An antibody Fv against an acidic surface of Agl13

The site on Agl13, a probable low-salt glycan biosynthesis epimerase from Haloferax volcanii, posed a problem of charge and hydration. Its loops were crowded with carboxylates, which are costly to strip of water unless a binder supplies hydrogen bonds or opposite charges in return. No experimental data entered this work, and all structures and binding effects were computed predictions.

Target sequence: MPNIHDVEVRDLQVNADQRGHLVEVFRSDWDEYEIDPEMSYYSMTYPGVVRAWHRHLEGQIDHFVCPKGRITVGIYDDREDSPTQGELDTFVIGEHNQQVIRIPGDCWHGFKAIGDEPSLLINYPTNLYDYEDPDEERIPYDDDRIPYDWNAEIHG

Starting Fv: VH: QITLKESGPTLVKPTQTLTLTCTFSGFSLSTSGVGVGWLRQPPGKALEWLALIYWDDDKRYSPSLTSRLTISKDTSKNQVVLKMTNIDPVDTATYYCAHRGRPGYKGVFDYWGQGTLVTVSS VL: QSALTQPASVSGSPGQSITISCTATSSDVGGYNYVSWYQQHPGKAPKLMIFKVSDRPSGISNRFSGSKSGNTASLTISGLQAEDEADYYCSSYTSRSTVFGGGTKLTVL

Numbering ran sequentially along each chain, not by an antibody scheme. Binder residues are marked VH or VL, and unmarked residues belong to the target.

Initially, VH Y54, VH R100, VH G107 and VL Y93 surrounded D144, while VH D56 and VH D58 paired with R145. VL R96 and VL K52 formed salt bridges with D78 and D149, respectively. Each mutant was made from and compared with the template, the best design so far.

1. The mutant carrying VL Y34W, Y93Q, T94I and R96N was predicted to bind worse and was dropped. VL Q93 lost the tyrosine's hold on P147 and the D144 backbone. VL N96 hydrogen-bonded to D78 but could not replace the salt bridge, and neighbouring VL S95 let go of Y76 and D78. These losses probably outweighed new contacts at R145 and G86.

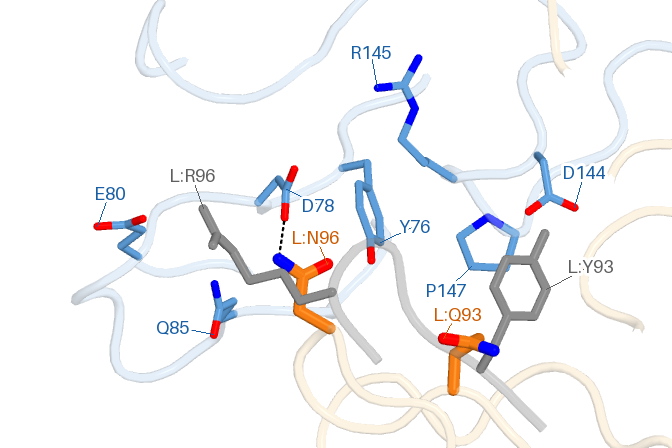
VL R96N and Y93Q near D78, D144 and P147, with old side chains gray, new ones orange and target residues blue. Here and below, any dashes link polar atoms that lie close in one sampled model; a bond that most other predictions lack is treated as absent in the text.

2. Predicted affinity fell sharply with VH Y54D, VH D56E and VL K52H, and the template stood. No reliable pose emerged, so only the old contacts offered clues. A carboxylate replacing the tyrosine beside D144 plausibly caused repulsion, and a mostly neutral histidine would be a poor partner for D149.

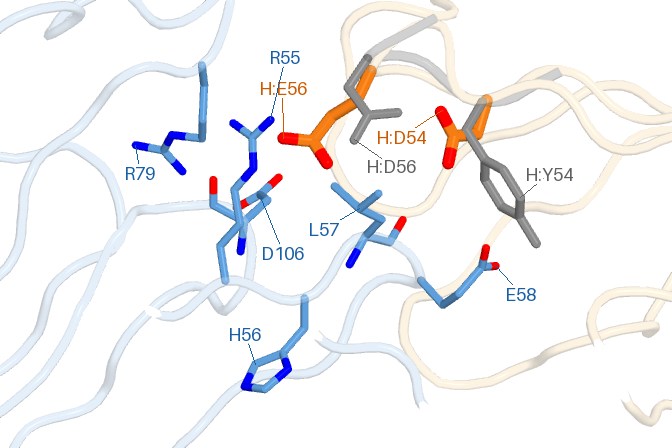
VH D56E and Y54D near R55, H56 and R79, with the old binder superimposed on the new pose.

3. VH G33N, R102Y and G104K left predicted binding about the same and were not kept. VH Y102 reached D142 and D144, which the arginine had not, while the other two new residues made no lasting contact. VL R96 lost touch with E80, perhaps offsetting the gain.

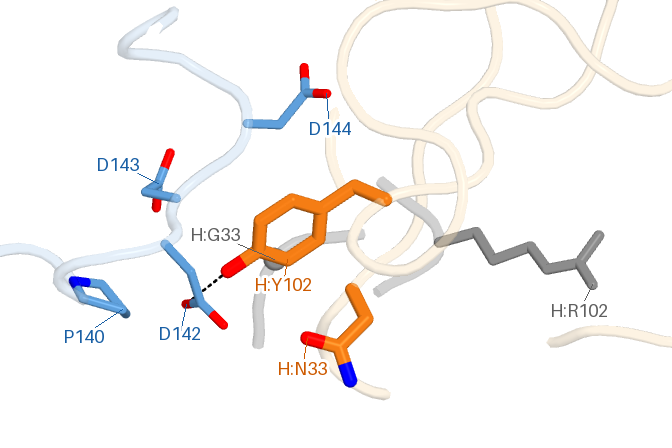
VH R102Y and G33N beside P140, D142, D143 and D144.

4. Combining VH R102W with VL G31A, N33K and S97N was expected to help, and this mutant became the template. None of the replaced residues had steadily engaged the target. VL A31 now rested against G86, and VL K33 grazed L88, P147 and Y148, while the other two stayed free. A closer fit of CDR-L1 may have contributed, but no edit was isolated.

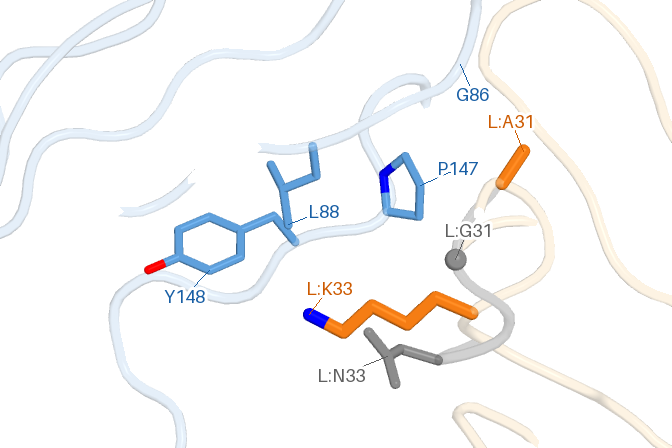
VL N33K and G31A with G86, L88, P147 and Y148.

5. With VH W55L, VH V108K and VL V29R, the Fv was predicted to bind far worse, and the edits were discarded. The two original VH residues had only brushed the target, VL V29 had no stable contact, and the new pose was uncertain. Contacts therefore explained little, although replacing valines with long charged residues might have disturbed the binder's loops.

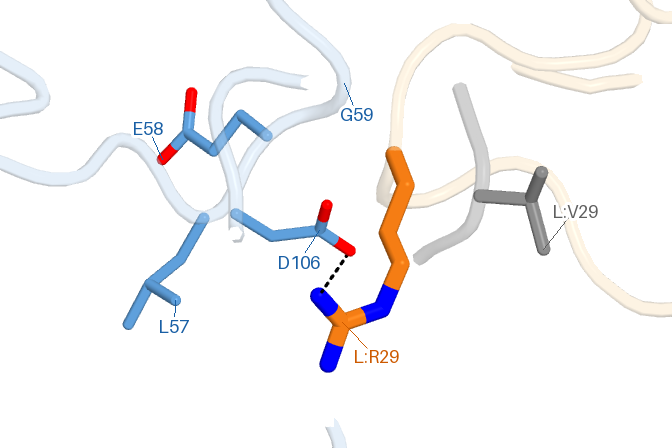
VL V29R near L57, E58, G59 and D106, with the old binder overlaid on the new pose.

6. VH Y105N and G107S, together with VL D28Y and Y34H, were expected to hurt greatly and were rejected. The mutant could not be placed with confidence. In the template, the VH G107 backbone bonded to D144, and VL Y34 lay against P147 and Y148. Adding a side chain at that glycine may have crowded D144, though the other edits could share the blame.

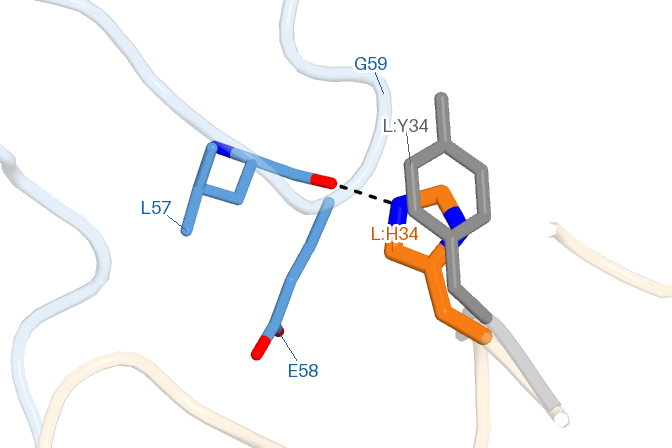
VL Y34H near L57, E58 and G59, with the old binder aligned to the new pose.

7. Predicted affinity increased with VH K59E, T66K and W102Y plus VL A31L, giving a new template. Framework residue VH K66 formed a salt bridge with E80, where threonine had made no contact. VL L31 gave up the alanine's contact with G86, and VL S95 gained a hydrogen bond to Q85. The added charge pair was a plausible cause, though never tested alone.

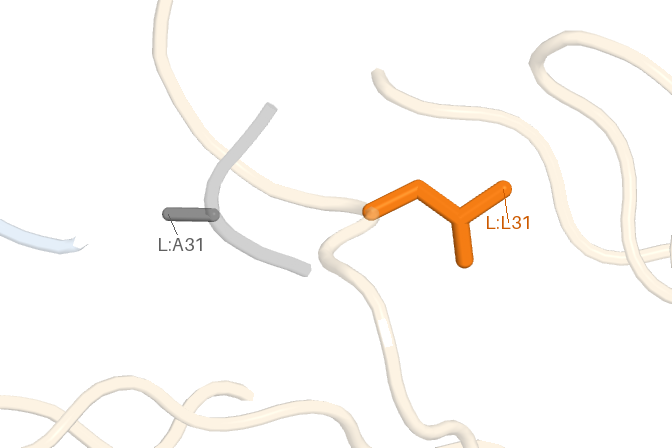
VL A31L, with the old binder overlaid on the new pose and no target residue near enough to draw.

8. VH Y102K and VL L31V made no appreciable difference to predicted binding, so the template remained. Valine touched G86 and E87 where leucine had not, but VL K33 lost contact with P147. Neither residue at VH 102 engaged the target.

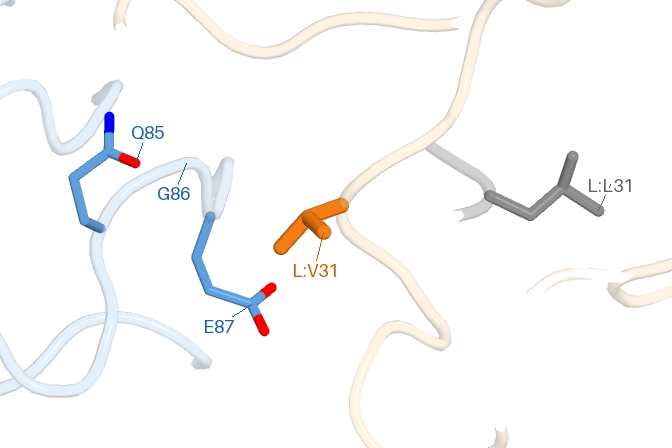
VL L31V beside Q85, G86 and E87, with the old binder superimposed on the new pose.

9. The single edit VL L31M was predicted to be neutral and was not adopted. Methionine, like leucine, found no steady partner, consistent with an exchange of hydrophobic side chains at the rim of the interface.

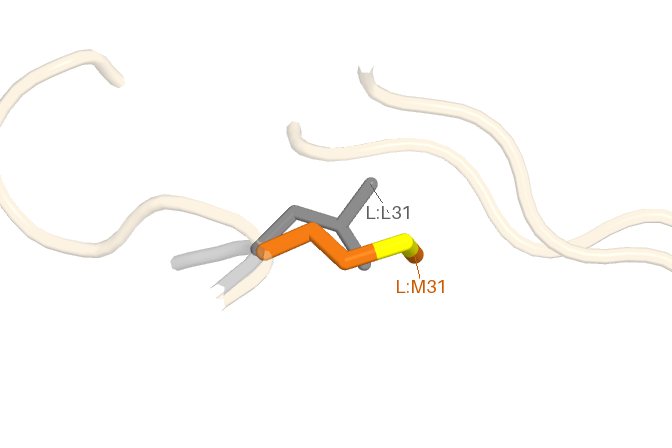
VL L31M, with no target residue close enough to show.

10. A mutant with VH W55R, D58Q and K106H and VL Y34W was predicted to bind much worse and was set aside. Its pose was unreliable. Previously, VH D58 had paired with R145, VH K106 had bonded to the backbone of D142, D143, I146 and Y148, and the two aromatics had met P140 and P147. Glutamine lacks the aspartate's charge, and histidine probably could not reproduce lysine's reach among the backbone carbonyls.

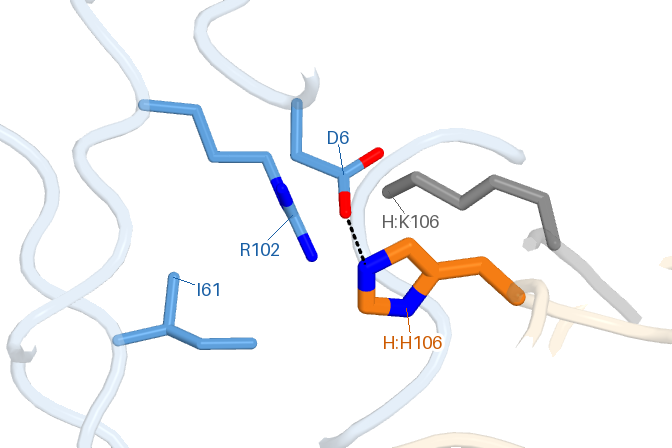
VH K106H near target residues D6, I61 and R102, with the old binder aligned to the new pose.

11. Predicted affinity held level after VL L31V and Y32F, leaving the template in place. Unlike leucine, VL V31 touched L88 and made a main-chain hydrogen bond with G86, apparently to little effect. Neither aromatic at VL 32 held the target.

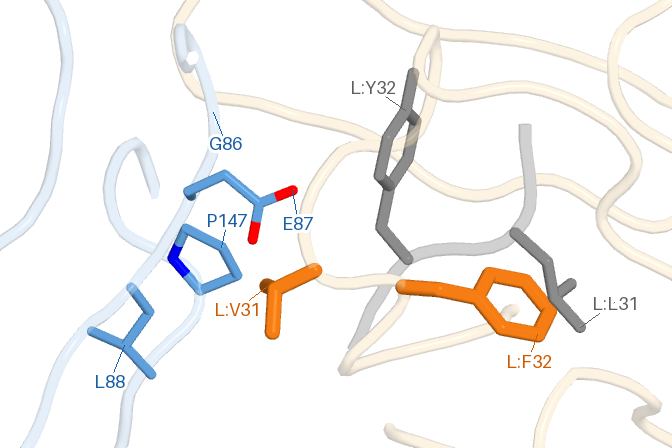
VL L31V and Y32F near G86, E87, L88 and P147, with the old binder overlaid on the new pose.

12. VH G33N and Y102K with VL L31V and K33R were expected to help slightly, and all were carried forward. Where glycine had only skimmed D144, VH N33 hydrogen-bonded to the D142 and D144 backbone. VL V31 met G86 and E87, while VL R33 retained L88 but lost P147. Since VH Y102K and VL L31V had been neutral in mutant 8, the gain probably involved the other edits. The asparagine was a likely contributor, although it had formed no such bonds in mutant 3.

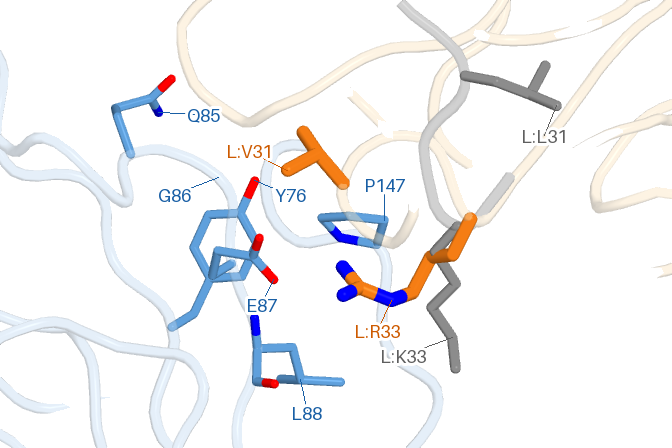
VL K33R and L31V with G86, E87, L88 and P147.

13. After VL V31K, R33S and Y34V, the Fv was predicted to bind about as well, and the template was retained. VL V34 kept the P147 contact but lost Y148 and D149, VL S33 only grazed L88, and the VH salt bridges to D78 and E80 disappeared. New bonds from VL K31 and VH K106 to the backbone of Q85 and D142, respectively, may have compensated.

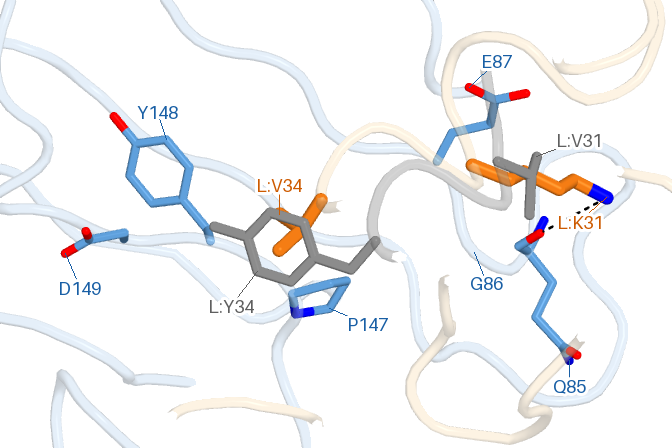
VL V31K and Y34V beside Q85, G86, P147 and D149.

14. VL V31Q alone left predicted affinity essentially unchanged and was not kept. Glutamine lay against G86 and E87 as valine had, suggesting little preference for side-chain polarity there.

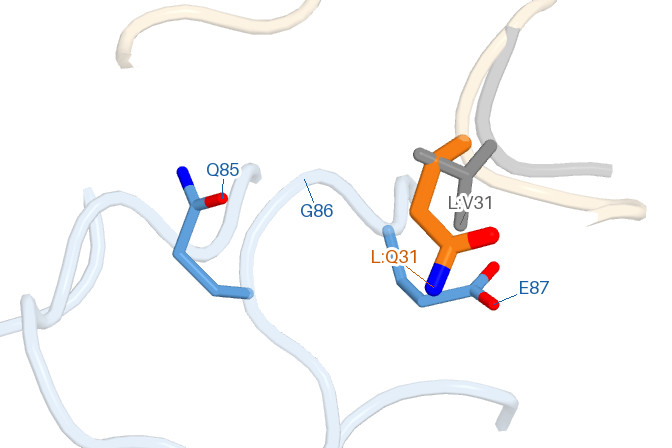
VL V31Q next to Q85, G86 and E87.

Mutant 12 was the best design overall, with a confidently modelled interface and far better predicted binding than the start. It had accumulated VH G33N, K59E, T66K and R102K, and VL G31V, N33R and S97N.

Final Fv: VH: QITLKESGPTLVKPTQTLTLTCTFSGFSLSTSNVGVGWLRQPPGKALEWLALIYWDDDERYSPSLKSRLTISKDTSKNQVVLKMTNIDPVDTATYYCAHRGKPGYKGVFDYWGQGTLVTVSS VL: QSALTQPASVSGSPGQSITISCTATSSDVGVYRYVSWYQQHPGKAPKLMIFKVSDRPSGISNRFSGSKSGNTASLTISGLQAEDEADYYCSSYTSRNTVFGGGTKLTVL

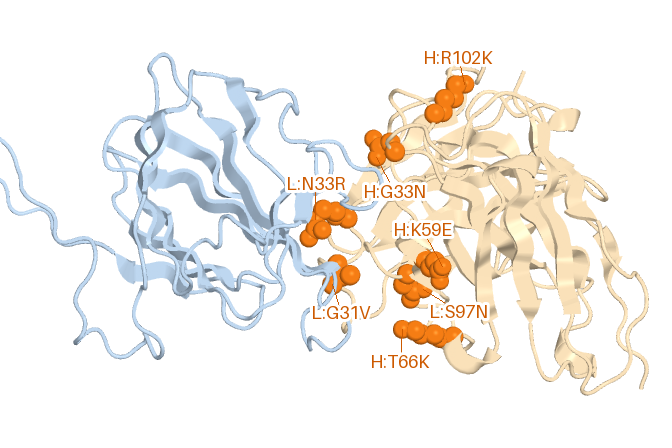
The final complex, with the target pale blue, the binder pale orange and side chains that differ from the start as orange spheres.

The predictions favored preserving the polar network around D144 and R145: tyrosines at VH 54 and VL 93, arginine at VH 100, glycine at VH 107, aspartates at VH 56 and 58, and lysine at VH 106 for the target backbone. Basic residues at VL 96 and VL 52 matched D78 and D149. Lysine at VH 66 and asparagine at VH 33 extended this network in the improved mutants, whereas VL 31 and VH 102 tolerated varied side chains.

The models argued against placing an acid beside D144, stripping the CDR-L3 contacts, or charging the valines at VH 108 and VL 29, although each warning came from combined edits. Even on this acidic surface, added positive charge appeared most promising where it had a specific partner.